# Shaping a minibinder for an ANTAR domain protein

The target is an ANTAR domain-containing protein from Burkholderiales. Its sequence, which may be just one domain of the protein: MRILVVNDEAQLAEALREGLADAGYTVVATVPADLRLPERVAELAPDLIVIDEDSAGRDILEHVCVATQDAPRAIVMFTQDRSTDRMQRAIAAGVSGYVVAGLAADRVQPVLDVALARFRIEQDLRAQLAEARTRLEDRKVLDRAKVLLMSRQGLSEDDAHRRMRRIAMDRNMKLVDVARRLIDAADLLG

The site follows a long helix of mixed hydrophobic and charged residues and extends onto a neighboring strand.

The starting minibinder: MEREFRRRFFEKLIELALEAFPDLTPEELRELAEEVFEATKGSSFYELLAPDKDGEIVYFPFR

Modelled complex:
């Protein structure tokens, strides 16, 4: 696991540093939250970003969220802020784990492993929803093309479907691509 | 027990679908969620949705 640590104090809490070393993770860098953070995240391509927020007056989480907006990463925030409002804002900002009052070194690995696993499950669900959306759009395109053939050429639904399948086979095309061409042609004819 | 987990998981899928595809109707969002729910049924991620048993740690079940 490749970890980027973001900390404005330039020092990592001792228990966190020990826990990361004991876990055998690769800490690819420890960096401040500054204007170059997006470039560093892109170059380093970490699996997980650890925010160590023990004393900063700056909003490190906001900088990390901007730096990861185009390529989501698992984010675990270590903080001393016990307020429910802070936790809820962190959840809304997209953190995968929120740790208050630090951890013993031997607890760091299981906490980070769970946070990364939960993030990966969510990303997989988002990818599956995107695939399902594509299948929904393909069905809409096919249905629209069928209705077009039925209305313009007086075909039954079955005959319209068979005609699109025949065109697809004859031209070595996907059925949905035949449907898209039929719709495009009809739109041009107006 | 399992019924409540399935309900919470399905509700999470609806939330993710709405976030990603705000242009879809409620029926379309439900259709997407149902398709993914059936595809992931029986996944080991049931265990990852459980609350952390360590009272000193705050986990987020999903973002």
């Amino acid at each position: 696991m490749r970890i980027l640590v973001v900390n404005d104090e330039a020092q990592l809490a001792e228990a966190l540093r020990e826990g990361l070393a004991d876990a055998g993770y690769t800490v690819v860098a420890t960096v401040p939250a500054d204007l170059r953070l997006p470039e560093r995240v892109a170059e380093l391509a970490p699996d997980l970003i650890v925010i160590d927020e023990d004393s900063a007056g700056r909003d490190i989480l906001e900088h990390v969220c901007v730096a990861t907006q185009d390529a989501p990463r698992a984010i675990v925030m270590f903080t001393q802020d016990r307020s429910t409002d802070r936790m809820q804002r962190a959840i809304a900002a997209g953190v995968s784990g929120y740790v208050v009052a630090g951890l013993a070194a031997d607890r760091v690995q299981p906490v980070l492993d769970v946070a990364l696993a939960r993030f990966r499950i969510e990303q997989d669900l988002r990818a599956q929803l995107a695939e399902a959306r594509t299948r929904l759009e393909d069905r809409k395109v096919l249905d629209r093309a069928k209705v077009l053939l039925m209305s313009r050429q007086g075909l039954s639904e079955d005959d319209a479907h068979r005609r699109m399948r025949r065109i697809a086979m004859d031209r070595n095309m996907k059925l949905v691509d035949v449907a898209r061409r039929l719709i495009d042609a009809a739109d041009l004819l107006g | 027990m399992e019924r409540e987990f399935r309900r919470r998981f399905f509700e999470k899928l609806i939330e993710l679908a709405l976030e990603a595809f705000p242009d879809l109707t409620p029926e379309e969002l439900r259709e997407l969620a149902e398709e993914v729910f059936e595809a992931t049924k029986g996944s080991s991620f049931y265990e990852l949705l459980a609350p952390d048993k360590d009272g000193e740690i705050v986990y987020f079940p999903f973002r």

Below, residues numbered up to 63 are the binder's, and higher numbers are the target's. All structures and binding effects are model predictions, so experiments might disagree.

## Round 1

Arginine went in place of Leu32, which lay against Ala132, Arg133 and Leu136, and methionine in place of Phe62, which grazed Glu122. The result was a large predicted loss, with no reliable binding pose. A positive charge may be unwelcome between the target's Leu136 and Arg133.

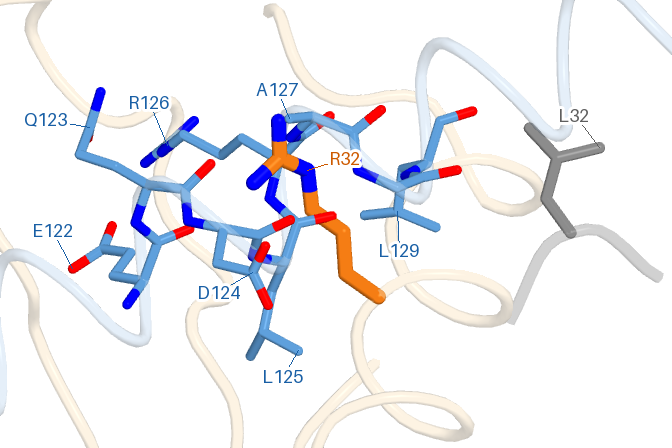
Arginine in place of Leu32, overlaid on the parent pose with target Glu122 to Leu129 (old side chain gray, new orange, target blue). The close-ups each come from a single predicted structure, whose polar contacts are dashed; the text follows the consensus of the predictions, so the two can differ.

## Round 2

Tyrosine took the place of Leu13, a helix residue resting on Leu125, and glutamate that of Asp23, which formed a salt bridge with Arg133. This pair ranked far lower and could not be placed confidently. Glutamate kept the charge, making tyrosine's bulk the likelier suspect.

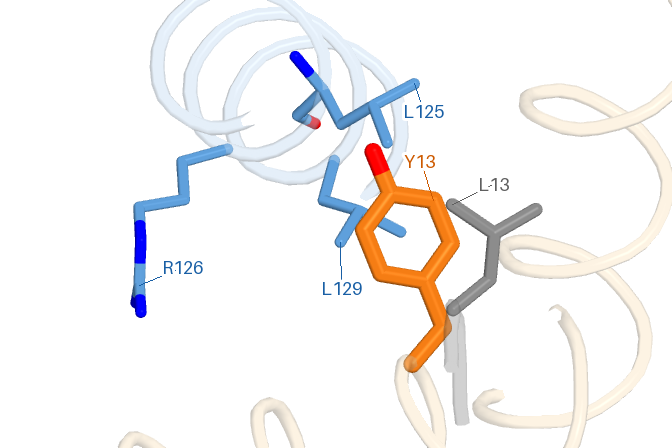
Tyrosine in place of Leu13, overlaid on the parent pose near Leu125, Arg126 and Leu129.

## Round 3

The mutations were isoleucine in place of Val36, which touched Gln128 and Leu129, and methionine in place of Leu49, which brushed Arg118. Conservative as they were, they brought a large predicted loss and an uncertain pose. Position 36 may have little spare room.

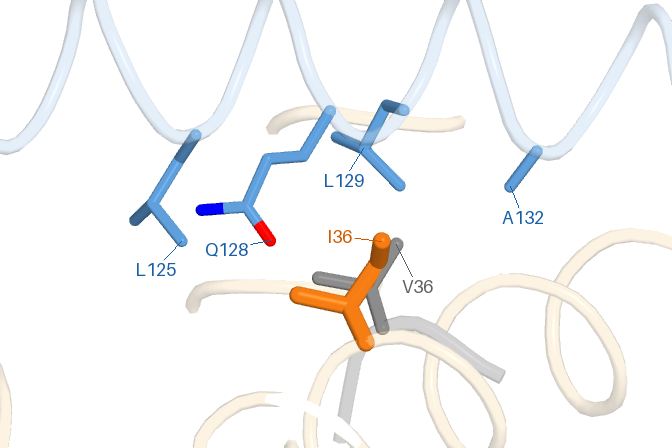
Isoleucine in place of Val36, near Leu125, Gln128, Leu129 and Ala132.

## Round 4

Valine came in place of Leu13, Leu125's neighbor, and glutamine in place of Leu49, at the edge of Arg118. The design ranked lower. Val13 still reached Leu125, while Gln49 skimmed Val114 and Arg118. Reduced hydrophobic burial is plausible, but the contacts offered no clear explanation.

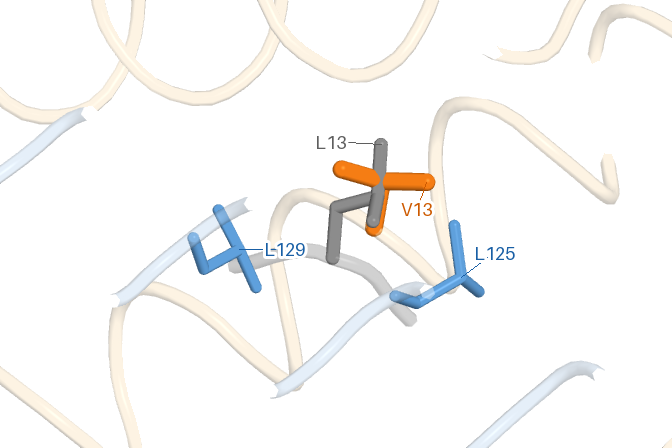
Valine in place of Leu13, beside Leu125 and Leu129.

## Round 5

Phenylalanine went in place of Val36, against Gln128 and Leu129, and tryptophan in place of Leu48, which touched Ile121 and hydrogen-bonded to Arg118 through backbone. A large predicted loss followed, without a dependable pose. Either ring could have crowded the target helix.

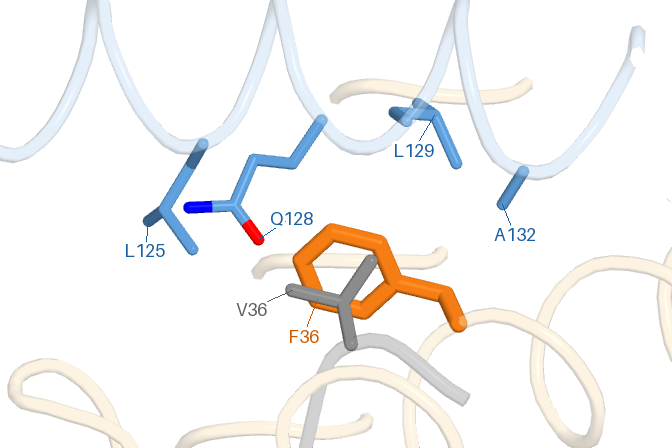
Phenylalanine in place of Val36, near Leu125, Gln128, Leu129 and Ala132.

## Round 6

Glutamine took the place of Phe21, which covered Leu129, Ala130 and Arg133, and isoleucine that of Leu24, beside Arg133 and Leu136. Arginines replaced both Glu31, paired with Arg139, and Leu48, on Ile121. The variant ranked far lower and had no convincing pose. It probably suffered from losing hydrophobic cover and turning a salt bridge into repulsion.

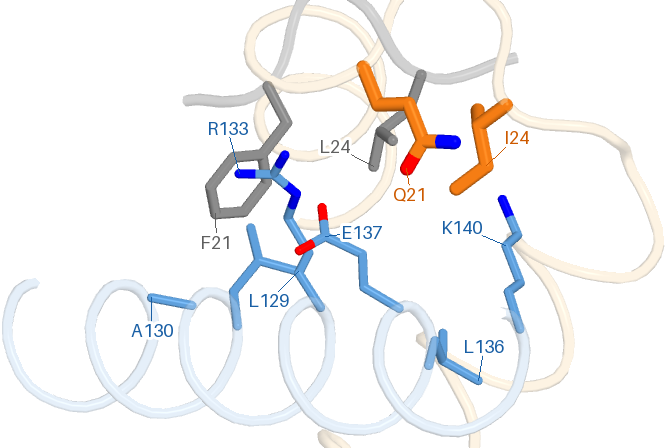
Glutamine and isoleucine in place of Phe21 and Leu24, near Leu129, Arg133 and Leu136.

## Round 7

This round put glutamate in place of Ala20, which had no stable contact, proline in place of Leu49, near Arg118, and isoleucine in place of Val58, which grazed Tyr98 and Val99. Glutamine replaced Arg63, which contacted Gly94 and Glu122 but sat near the like-charged Arg126.

The ranking hardly moved. Glu20 paired with Arg126, and Ile58 nestled against Val99, Leu103 and Val111, but Gln63 gave up arginine's contacts. These effects may have canceled.

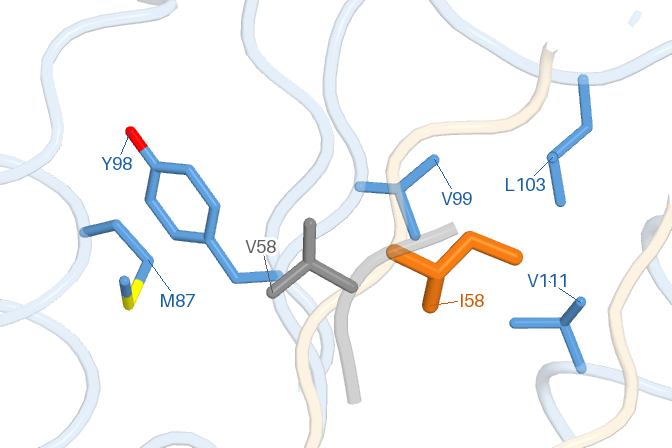
Isoleucine in place of Val58, among Tyr98, Val99, Leu103 and Val111.

## Round 8

Tyrosine went in place of Leu24, the loop residue on Arg133 and Leu136, and glutamine again in place of Arg63, near Glu122 and Arg126. This was a predicted gain, and both mutations entered the parent sequence.

Tyr24 kept the packing and added hydrogen bonds to Arg133 and Glu137, although Asp23 lost its salt bridge. A ring with a polar tip seems suited to this half-greasy, half-charged patch. Gln63 made no lasting contact but may have relieved repulsion.

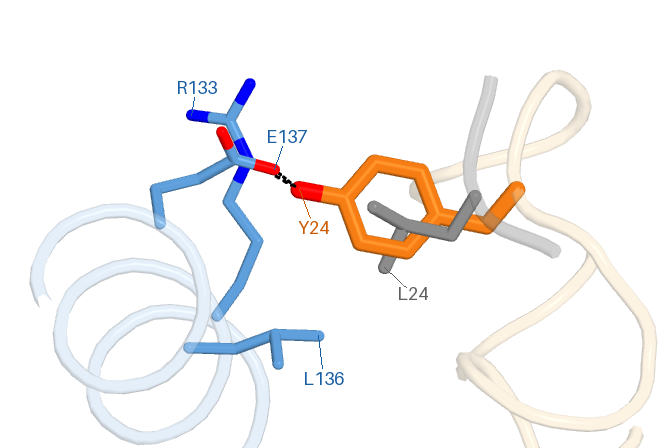
Tyrosine in place of Leu24, with Arg133, Leu136 and Glu137.

## Round 9

Arginine came in place of Glu34, which had no regular target partner, and glutamate in place of Ile57, which brushed Tyr98 and Val99. Predicted binding was essentially unchanged. Arg34 found no partner either, and Glu57 made a backbone hydrogen bond with Val100, which needs no particular side chain.

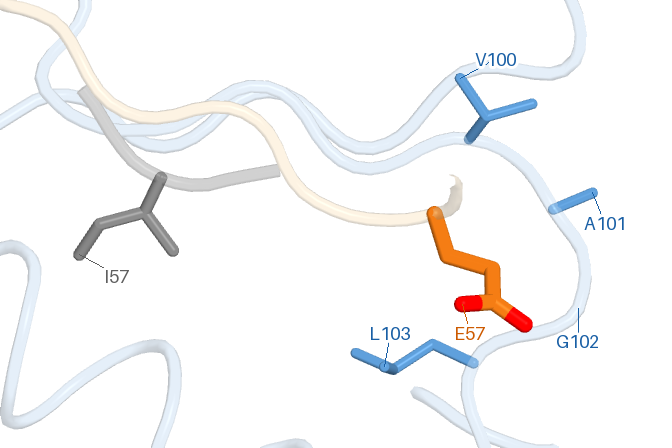
Glutamate in place of Ile57, near Val100 and Leu103, with the old binder overlaid on the new pose.

## Round 10

Glutamine took the place of Phe21, on Leu129 and Arg133, and histidine that of Tyr24, hydrogen-bonded to Arg133 and Glu137. Isoleucine replaced Glu35, Arg135's partner, and methionine replaced Glu56, which had no stable contact. The design ranked far lower, its pose unresolved. Disturbing three established contacts at once was probably too much.

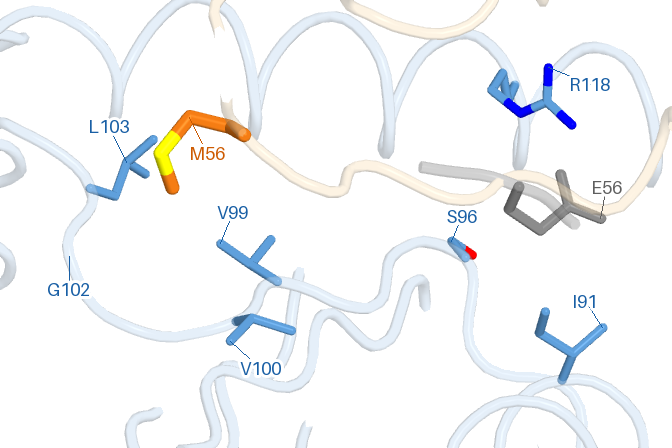
Methionine in place of Glu56, overlaid on the parent pose near Val99, Val100 and Leu103.

## Round 11

Isoleucine went in place of Leu32, on Ala132, Arg133 and Leu136. Three residues with only glancing contacts also changed: tyrosine in place of Lys12 (near Glu122), lysine in place of Phe45 (near Ile121) and isoleucine in place of Val58 (near Tyr98). The set ranked higher and became the parent sequence.

Ile32 added Leu129 to its contacts, and Lys45 formed a salt bridge with Asp124. Ile58 met Met87 and paired backbones with Tyr98, while Tyr12 stayed peripheral. Fuller packing and matched charges may both have helped, but no mutation can be credited alone.

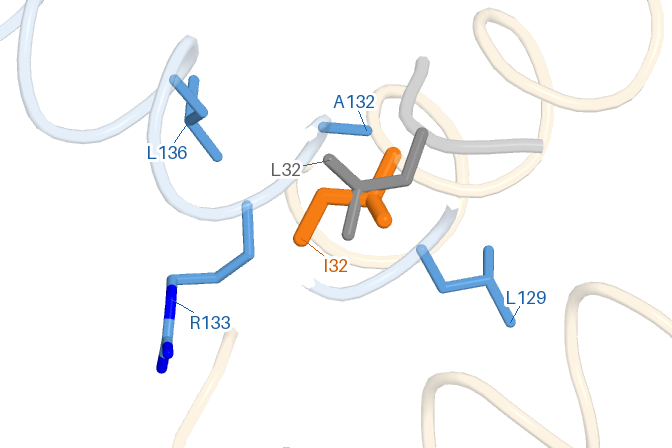
Isoleucine in place of Leu32, against Leu129, Ala132, Arg133 and Leu136.

## Round 12

Proline came in place of Glu19, paired with Arg126, valine in place of Thr40, grazing Leu125 and Gln128, and alanine in place of Phe60, on Arg118. Phenylalanine replaced Tyr46, which covered Ile121 and Leu125 and hydrogen-bonded to Asp124 and Gln128.

The outcome was a predicted loss. Val40 settled onto Leu125, but Pro19 and Phe46 lost steady contact and Ala60 kept very little. The missing polar links and ring packing likely outweighed the addition.

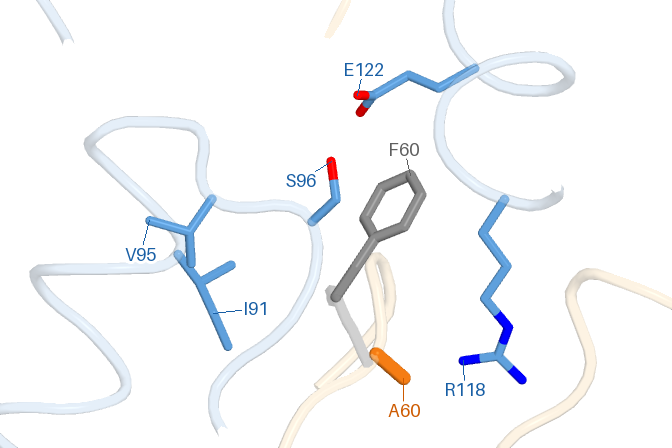
Alanine in place of Phe60, near Ile91, Arg118 and Glu122.

## Round 13

Methionine took the place of Tyr24, which spanned Arg133, Leu136 and Glu137, and tyrosine that of Ile32, which reached from Leu129 to Leu136. The pair ranked far lower. Met24 retained only Arg133, Tyr32 lost Leu129, and distant Ile58 let go of Tyr98. Methionine cannot supply tyrosine's hydroxyl, and a ring at 32 may have shifted the binder.

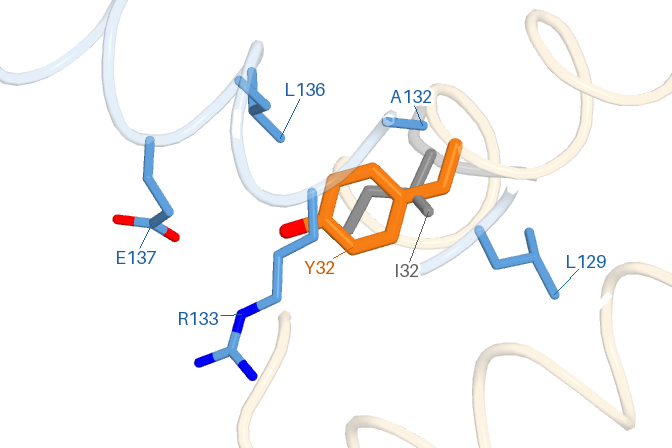
Tyrosine in place of Ile32, near Leu129, Ala132, Arg133 and Leu136.

## Round 14

Glycine went in place of Ala17, which skimmed Leu129, and arginine in place of Ile32, lodged between Leu129 and Leu136. Aspartate replaced Glu35, paired with Arg135, and histidine replaced Phe60, on Arg118. The predicted loss was large, and no trustworthy pose emerged. Arg32 was again a suspect, though glycine could also have loosened the first helix.

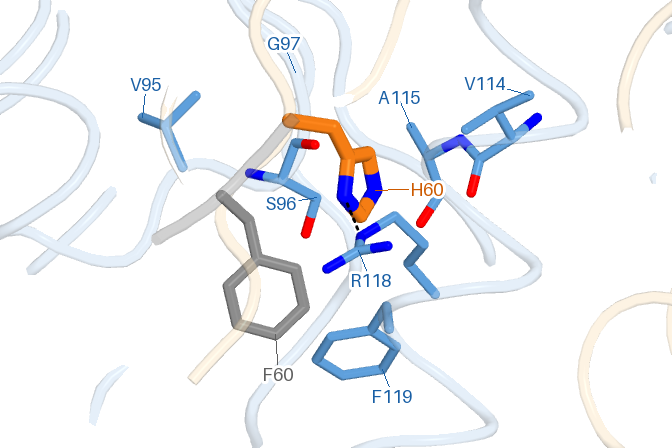
Histidine in place of Phe60, near Val114, Ala115 and Arg118.

## Round 15

Aspartate came in place of Glu19, Arg126's partner, and leucine in place of Tyr59, which lay on Val114, Ala115 and Arg118. The variant ranked about level with the parent sequence, which was kept. Asp19 held the salt bridge, and Leu59 packed against Gly97, Val114 and Arg118, so both apparently did the same jobs.

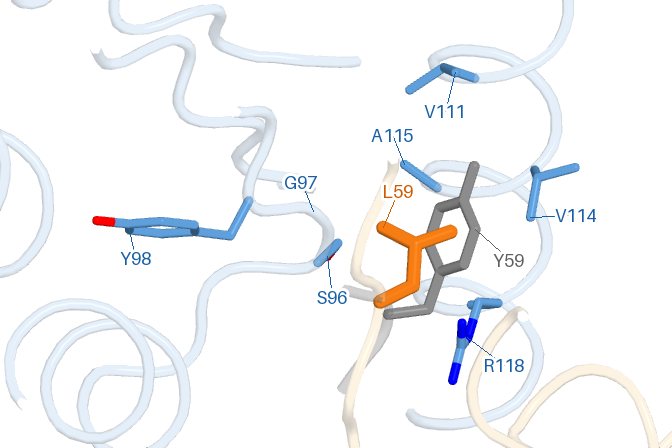
Leucine in place of Tyr59, near Gly97, Val114, Ala115 and Arg118.

## What the target wants

The best design came from round 11, carrying Tyr12, Tyr24, Ile32, Lys45, Ile58 and Gln63. It ranked higher than the start, with a confidently predicted interface.

Its sequence: MEREFRRRFFEYLIELALEAFPDYTPEELREIAEEVFEATKGSSKYELLAPDKDGEIIYFPFQ

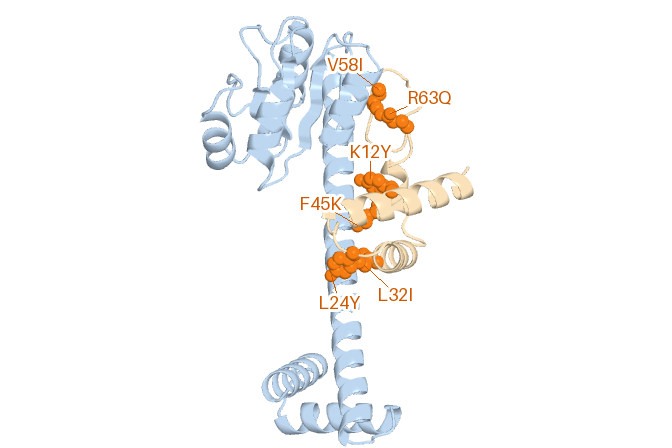
The final complex, with the target pale blue, the binder pale orange and mutated side chains as orange spheres.

Mutations always came in groups, so single-position preferences are inferences. The predictions favor hydrophobic cover along the target's Ile121, Leu125, Leu129 and Leu136, supplied by the binder's Phe9, Leu13, Phe21, Ile32, Val36 and Leu48. Tyrosines at 24 and 46 combine packing with hydrogen bonds.

Around this core, they favor acids at 19, 28, 31 and 35, facing the target's Arg126, Lys140, Arg139 and Arg135, and lysine at 45, facing Asp124. In the binder's tail, Ile58 pairs with the target strand, and position 59 accepts tyrosine or leucine.

The changes to avoid, judging by the lower-ranked designs, are arginine or tyrosine at 32, anything larger than valine at 36, resizing Leu13, glutamine at 21, bulk or charge at 48, and giving up Tyr24, Tyr46 or Phe60.